Client: The target is a MaoC-like domain-containing protein from Gammaproteobacteria: MLYLEDLHVGDRFISRAYEMTVDEIKQFAHQFDPQPFHTNEIEAANHPIFKGLAASGWHTSAVTMRLWTECFPVAYGLIGSEAQVRWPRPTRAGDQIHVEVEITEIKPSKSKPDRAIVSYTTETLNQNGEAVLLGNTKILVFSKNYRPDL

The starting design is a 72-residue minibinder: MKRKRVFIVVPDDLTEAEAEAIEAAVEAAAKANPAIDEYLLFYKVGGEQRVALFTPPGSLNTGSNGLRVRRR

Here is the predicted structure of the unmutated complex.
């Protein structure tokens, strides 16, 4: 588990690869984002913009969250205060995507010395090193000295 | 700013012996090519996902759920 004392600006975290399958793309989209280009291979192939089945951007974001929890295991969980996300490129069925995190800022709390706001960038990259997600996130990180009952 | 990188993805499940051979080959290529900043290898062994990072002239760094890379 990662505590505030374990983090330094410039630290990087790199996840494992995650395969985006046809079945997972359709299952997520059916539940949460049922656009024709996320659910129907024929309609997606004929779509003037997507020209093939693509994962919802929210699906790519959910996988990114999963991979964060694996490669960037912050103590007490990833407690986000804000995030900015861009989807510069669709994630396709068969893509092997992975996440790269870089710590960009650690801003200690002036009033509560046992915690800080940590800023980090995210790149979620396909097998060709092309970004399918770009993110900037701020999270709350606790010191090893944090006493949750006090 | 921008790192020169090689990405290697092996989609097929590997035996431990096959994984060791590929890791050694990538490490040797990394050591021989100092103009490349990072080699990233994504693979499976017995169904377990692995990621390896080679940073010439450094050494192999591997993990099943991810890698931590300290800034030097």
């Amino acid at each position: 588990m990662l505590y505030l004392e374990d983090l330094h600006v410039g630290d990087r975290f790199i996840s494992r690869a995650y395969e985006m399958t046809v079945d997972e793309i359709k299952q997520f989209a059916h539940q949460f984002d049922p656009q024709p280009f996320h659910t129907n291979e024929i309609e997606a192939a004929n779509h003037p913009i997507f020209k093939g089945l693509a994962a919802s951007g929210w699906h790519t974001s959910a996988v990114t969250m999963r991979l964060w929890t694996e490669c960037f295991p912050v103590a007490y969980g990833l407690i986000g205060s804000e995030a900015q996300v861009r989807w510069p490129r669709p994630t396709r069925a068969g893509d092997q995507i992975h996440v790269e995190v870089e710590i960009t800022e650690i801003k200690p709390s002036k009033s509560k010395p046992d915690r800080a706001i940590v800023s980090y960038t995210t790149e979620t990259l396909n097998q060709n090193g092309e970004a399918v997600l770009l993110g900037n996130t701020k999270i709350l990180v606790f010191s090893k000295n944090y006493r949750p009952d006090l | 700013m921008k790192r020169k990188r090689v990405f290697i993805v092996v989609p097929d499940d590997l035996t431990e012996a096959e994984a060791e051979a590929i890791e050694a080959a990538v490490e040797a290529a990394a050591k021989a090519n100092p103009a490349i900043d990072e080699y990233l290898l994504f693979y499976k062994v017995g169904g377990e996902q692995r990621v390896a990072l080679f940073t010439p002239p450094g050494s192999l760094n591997t993990g099943s759920n991810g890698l931590r890379v300290r800034r030097r």

How does it sit?

Consultant: Every structure and binding outcome here is a computational prediction, with nothing measured. Binder strand 5 pairs with a target strand, L67 and V69 making backbone hydrogen bonds to target I14 and R12. Binder F7 and F42 rest against a patch around target H98. Binder R5, E38 and R68 form salt bridges with target E100, R12 and D11, respectively.

Client: Does L40S/L67F/R71I make it bind better?

Consultant: No, predicted binding is far worse, and the starting design stays. Originally, L40 on strand 2 touches target I14, L67 pairs with that residue's backbone, and loop residue R71 lies against target G10. The candidate has no reliable pose, so its contacts cannot be read. Serine might remove useful hydrophobic surface, or phenylalanine might crowd the paired strands, but no mutation can be singled out.

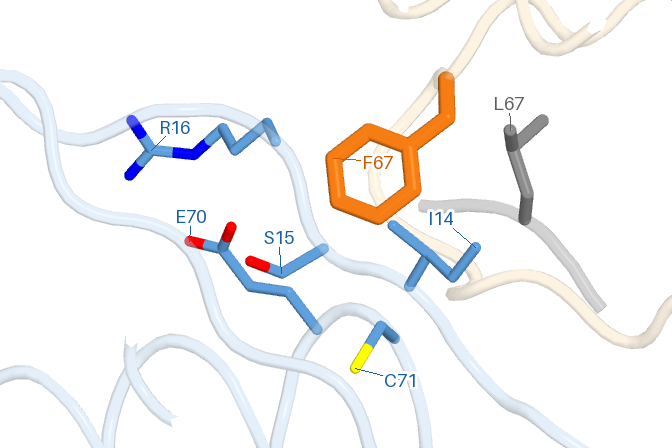
L67F near target I14, R16 and E70, with the candidate overlaid on the earlier pose, the old side chain gray, the new one orange and target residues blue. Throughout, dashed lines are the polar contacts of just the one model drawn; a bond that most other predictions lack is treated as absent in the text.

Client: What does Q49D do to affinity?

Consultant: It raises predicted affinity, and this candidate becomes the working design. On binder strand 3, glutamine already touches target R16. Aspartate keeps that contact and adds a salt bridge. With only one mutation involved, pairing a negative charge with the arginine is the likely reason.

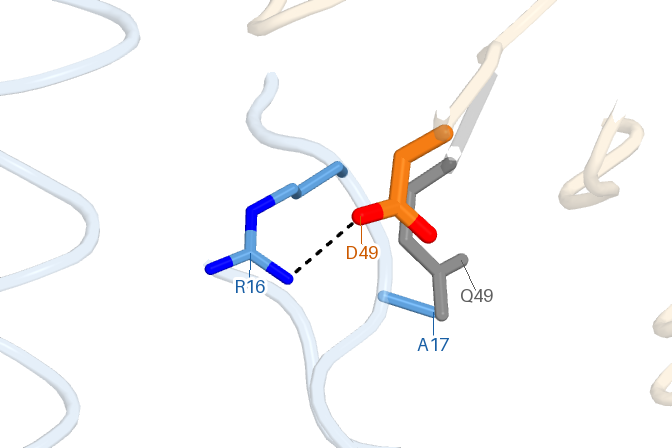
Q49D beside target R16 and A17.

Client: F7W/N65D would impair recognition. True?

Consultant: True, predicted recognition suffers, so the working design stands. On strand 1, tryptophan touches the same target residues as phenylalanine, H98, L125 and G129, so its bulk reaches no new partner. Loop residue 65 stays against target E70, but aspartate now puts two negative charges together. That repulsion is a plausible cost, though either mutation could contribute. A new contact between binder V69 and target R12 does not compensate.

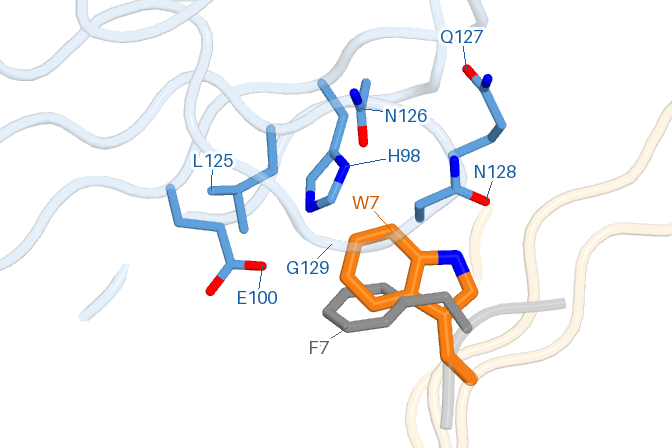
F7W near target H98, L125 and G129.

Client: Which binds more strongly, E38Q/S64D or the working design?

Consultant: The working design, by prediction. E38 on strand 2 forms a salt bridge with target R12, whereas neutral glutamine holds no lasting contact. Binder R3 also loses touch with that arginine. On strand 4, S64 only grazes target R16, and aspartate finds no partner. I suspect the lost salt bridge, although it is not isolated here.

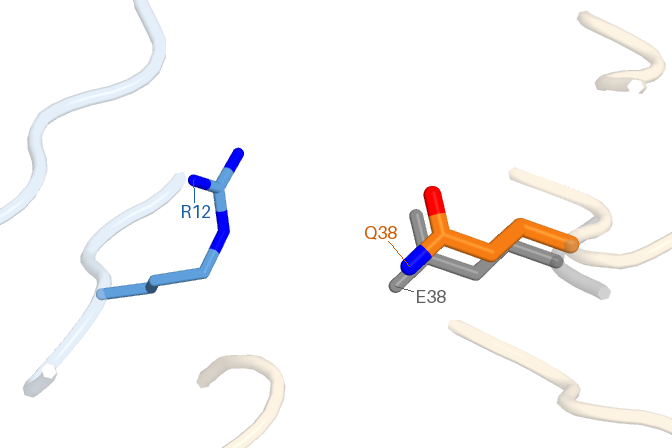
E38Q beside target R12.

Client: Does F7Y/D49E improve binding?

Consultant: No, predicted binding drops, and neither mutation is kept. Tyrosine retains target H98 and G129 but loses L125. Glutamate still touches target R16, yet the salt bridge disappears despite the unchanged charge, suggesting that the shorter aspartate positions its carboxylate better. Binder R70 gains a salt bridge with target D11, without rescuing the candidate.

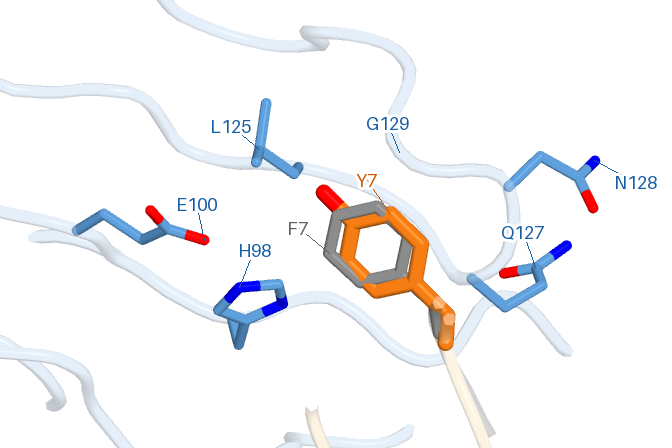
F7Y near target H98, L125 and G129.

Client: How does R5D/L67I affect affinity?

Consultant: It sharply reduces predicted affinity, so the working design is unchanged. R5 on strand 1 bridges to target E100 while sitting near the like-charged target R12, and L67 pairs with target I14. The candidate's placement is too uncertain to show what replaces those contacts. Aspartate could repel target E100, but that is an inference, and the effect of isoleucine cannot be separated.

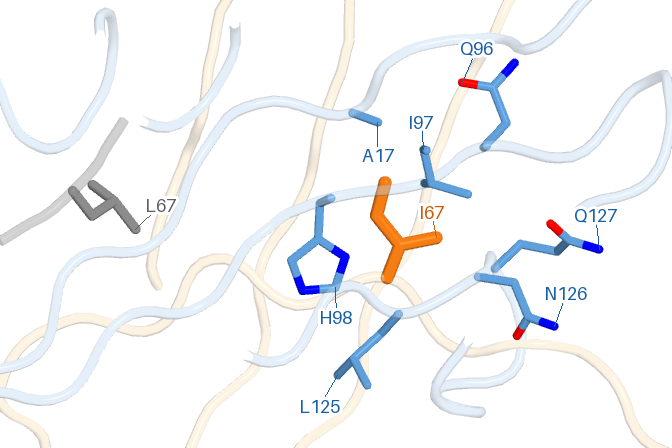
L67I, with the candidate overlaid on the earlier pose and target Q96, H98 and L125 among the residues drawn.

Client: R3Q/V69D would weaken recognition. Is that so?

Consultant: Yes, it is modelled as weaker, and we set it aside. Glutamine at loop position 3 removes a positive charge near target R12, but also the contact with it. D69 preserves the backbone pairing with that arginine and adds a salt bridge, while binder L67 gains side-chain contact with target I14. Those gains leave the result unexplained. One possibility is that aspartate, which is poorly suited to strands, destabilizes strand 5.

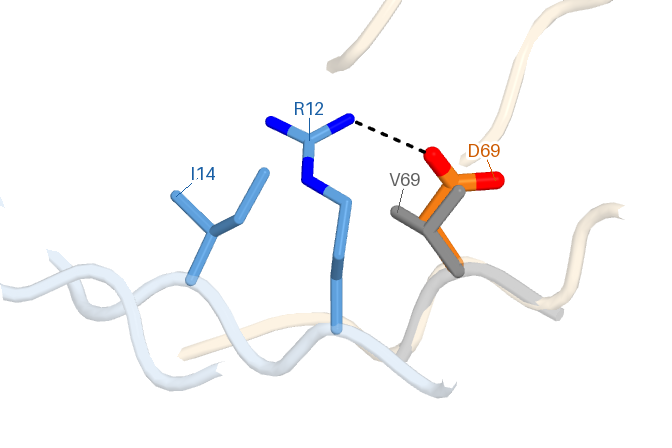
V69D beside target R12 and I14.

Client: Rank D49L against the working design.

Consultant: The working design is predicted to bind more strongly and stays. Leucine still lies against target R16 but cannot form a salt bridge. Glutamine, glutamate and leucine all touch this arginine without bridging to it, so the advantage of aspartate appears to come from a well-placed charge.

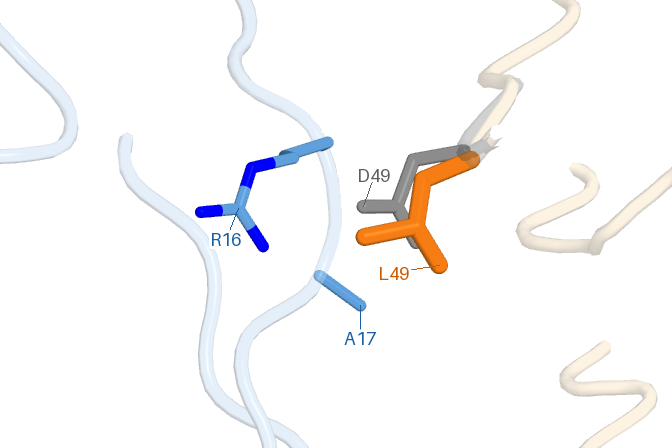
D49L beside target R16 and A17.

Client: Does F7N give better binding?

Consultant: No, computed binding is worse, so F7 remains. The small, polar asparagine only brushes target H98 and G129 and no longer reaches L125. This single mutation suggests that the patch needs the broad, nonpolar face that phenylalanine supplies.

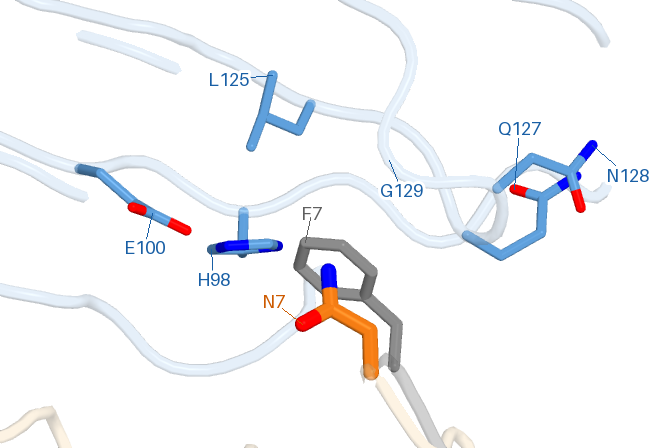
F7N near target H98, L125 and G129.

Client: What happens to affinity with F7Y/N65Y?

Consultant: Predicted affinity falls, and the working design holds. Y7 again loses target L125. Y65 keeps the contact with target E70 and adds both packing and a backbone hydrogen bond with target R16. Binder R70 also bridges to target D11. The lost L125 contact may outweigh these additions, but the two tyrosines cannot be judged separately.

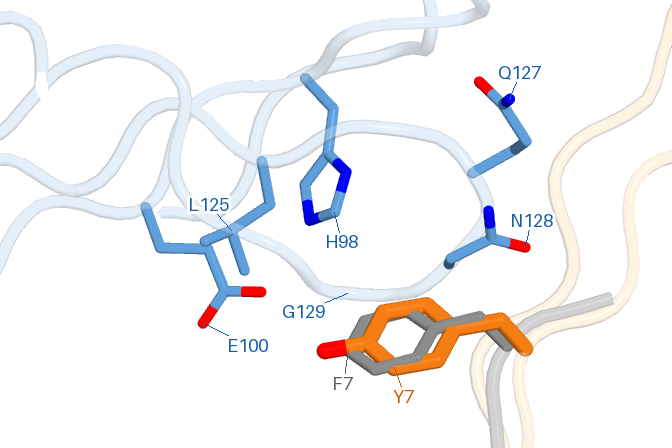
F7Y with target H98, E100, L125 and G129.

Client: L67I/R71A would impair recognition. True?

Consultant: Not true. Predicted recognition improves, and both mutations enter the working design. Isoleucine keeps the backbone pairing with target I14 and adds side-chain packing against it. Its branched shape also suits a strand. At position 71, arginine's hydrogen bond to the backbone of target V9 goes, but alanine stays against target G10 and bonds to target D11 through its own backbone.

Either mutation may drive the gain. Since isoleucine is tolerated here, R5D becomes the likelier cause of the earlier R5D/L67I setback.

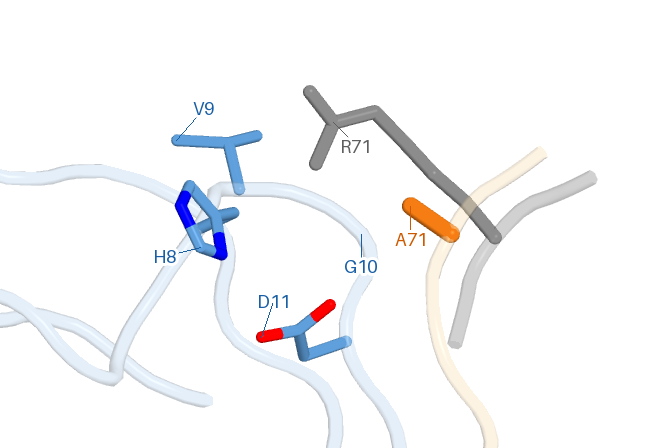
R71A beside target V9, G10 and D11.

Client: Which is stronger, R50Y/R68Y or the working design?

Consultant: The candidate appears stronger in the predictions and takes over. Position 50 on strand 3 has no persistent target contact with either residue. On strand 5, R68 bridges to target D11, bonds to the backbone of target D6 and touches target F13. Tyrosine gives up the first two, but hydrogen-bonds to D11 and lies against both D11 and F13. A ring with a polar tip plausibly suits this mixed surface, though an indirect contribution from Y50 remains possible.

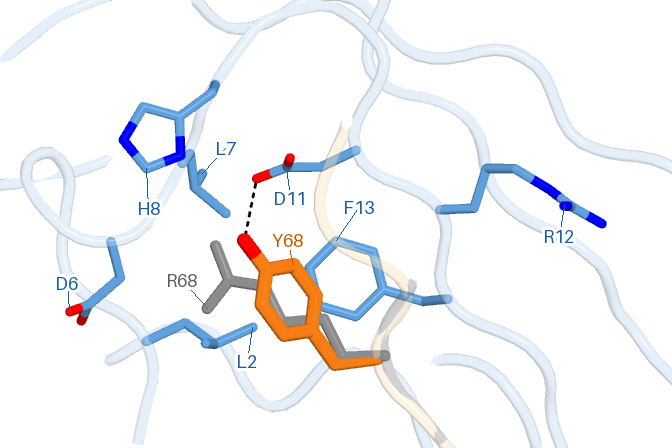
R68Y near target D6, D11 and F13.

Client: Does D13P/A29E/P57E help binding?

Consultant: Yes, predicted binding goes up, and all three are carried forward. Binder positions 13 and 57 are in loops and 29 is in helix 1, and none holds a target contact before or after. Binder N65 gains a backbone hydrogen bond with target C71. The mutations may act through the binder's shape or stability, but the contacts do not establish how.

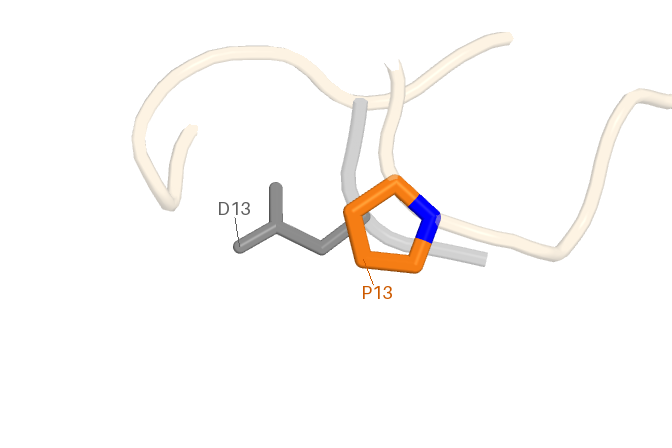
D13P, with no target residue close enough to draw.

Client: What does R5Q/S64K do to affinity?

Consultant: It increases predicted affinity, giving a new working design. Q5 trades the salt bridge with target E100 for a hydrogen bond and removes a positive charge near target R12. A neutral, polar side chain may suit a spot between opposite charges.

K64 loses serine's faint contact with target R16. Binder N65 switches its backbone bond from target C71 to R16, while binder V51 loses contact with target S15 and R16. With these rearrangements, neither mutation can take sole credit.

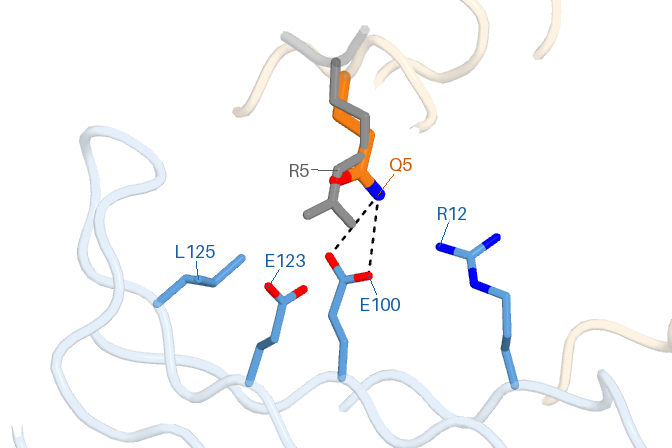
R5Q near target R12 and E100.

Client: F7Y/P11V/E38K would hurt recognition. True?

Consultant: True, and the predicted loss is large, so all three are dropped. Y7 keeps all of phenylalanine's partners this time, including target L125. Loop residue 11 loses a marginal contact with target Q96. K38 replaces the salt bridge to target R12 with a like-charge encounter and bridges to target E100 instead.

Binder Q5 loses its bond to that glutamate, and binder R3 loses both its contact with target R12 and a salt bridge it now has with target E102. Binder L40 does gain contact with target H98. The charge reversal is my main suspect, since it seems to disrupt a whole polar network.

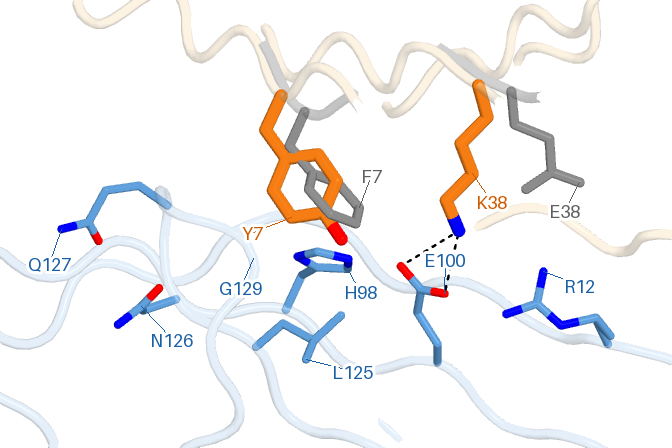
F7Y and E38K near target R12, H98, E100 and L125.

Client: How does R3W/A71L rank against the working design?

Consultant: The working design is predicted to be far stronger and is retained. W3 keeps neither arginine's contact with target R12 nor its salt bridge with target E102. L71 loses both the contact with target G10 and the backbone bond to target D11. Two loop anchors go together, so the blame cannot be divided. Size alone is an unlikely explanation at 71, where arginine also reaches G10.

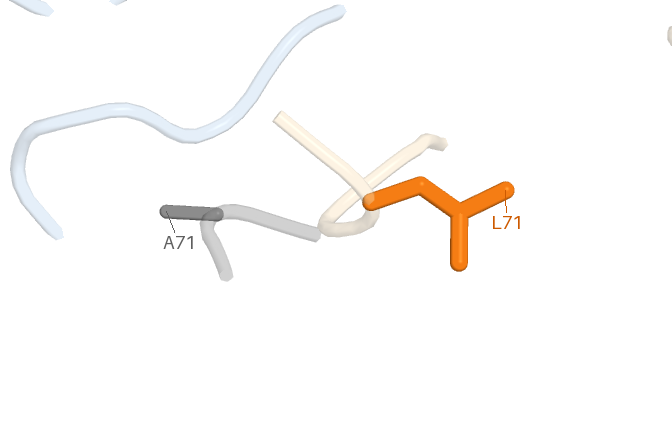
A71L, with the earlier binder overlaid on the new pose and no target residue near enough to draw.

Client: Does I22L/I67L/Y68R bind better?

Consultant: No, it is expected to bind worse, and we keep the working design. Position 22 in helix 1 makes no lasting target contact either way. The other two mutations restore starting residues. L67 keeps the backbone pairing but loses packing against target I14. R68 regains its bonds to target D6 and D11 and still touches F13, but lacks tyrosine's packing against D11. This supports the I67 and Y68 combination, although I22L could matter within the fold.

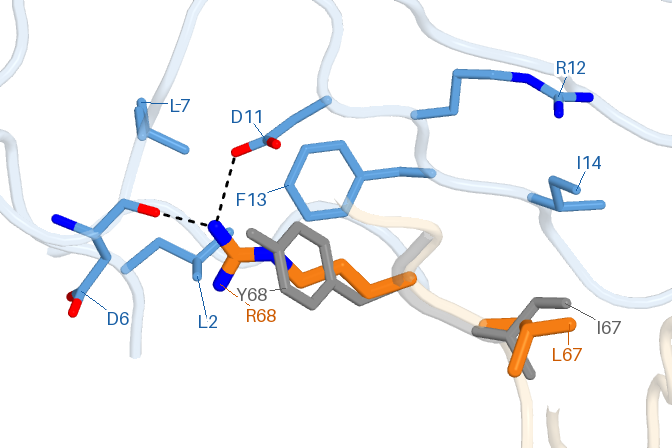
Y68R and I67L near target D6, D11, F13 and I14.

Client: What is the effect of Y68F/V69Y on affinity?

Consultant: Predicted affinity decreases, so neither is adopted. Phenylalanine keeps the ring contacts with target D11 and F13 but lacks the hydroxyl that bonds to D11. Y69 preserves the backbone pairing with target R12 and adds packing against it. Binder R70 gains bonds to target D6 and D11, while binder A71 loses its backbone bond to D11. The two lost hydrogen bonds may explain the decline, though bulk at 69 could contribute.

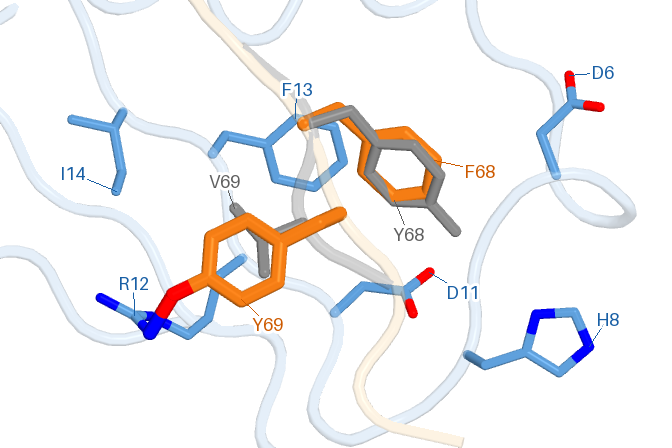
Y68F and V69Y near target D11, R12 and F13.

Client: Which design is best overall?

Consultant: The one carrying R5Q/D13P/A29E/Q49D/R50Y/P57E/S64K/L67I/R68Y/R71A. It is predicted to bind far better than the start, with a confidently modelled interface.

Its sequence is: MKRKQVFIVVPDPLTEAEAEAIEAAVEAEAKANPAIDEYLLFYKVGGEDYVALFTPEGSLNTGKNGIYVRAR

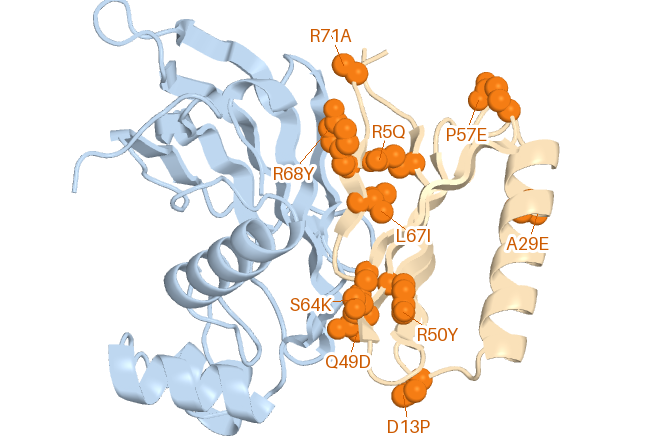
The whole final complex, with the target pale blue, the binder pale orange and side chains that differ from the start as orange spheres.

Client: What does this target want from a binder?

Consultant: The predictions favor a strand paired with target R12 and I14, carrying branched hydrophobic residues at binder positions 67 and 69. Between them, tyrosine at 68 offers a ring to target F13 and a hydroxyl to D11. Binder N65 and A71 add backbone bonds on either side.

They also favor phenylalanine at 7 against target H98, L125 and G129, with binder L40 and F42 keeping their hydrophobic contacts. Among polar positions, they prefer aspartate at 49 for target R16, glutamate at 38 for R12, glutamine at 5 for E100 and arginine at 3 for E102.

The clearest things to avoid are a small polar residue at 7 and losing the salt bridge at 49, each shown by a single mutation. Combined mutations also argue against positive charge at 38, negative charge at 5 or 65, and bulky hydrophobic residues at 3 and 71. An added salt bridge does not guarantee better predicted binding, especially when an existing contact is lost along the way.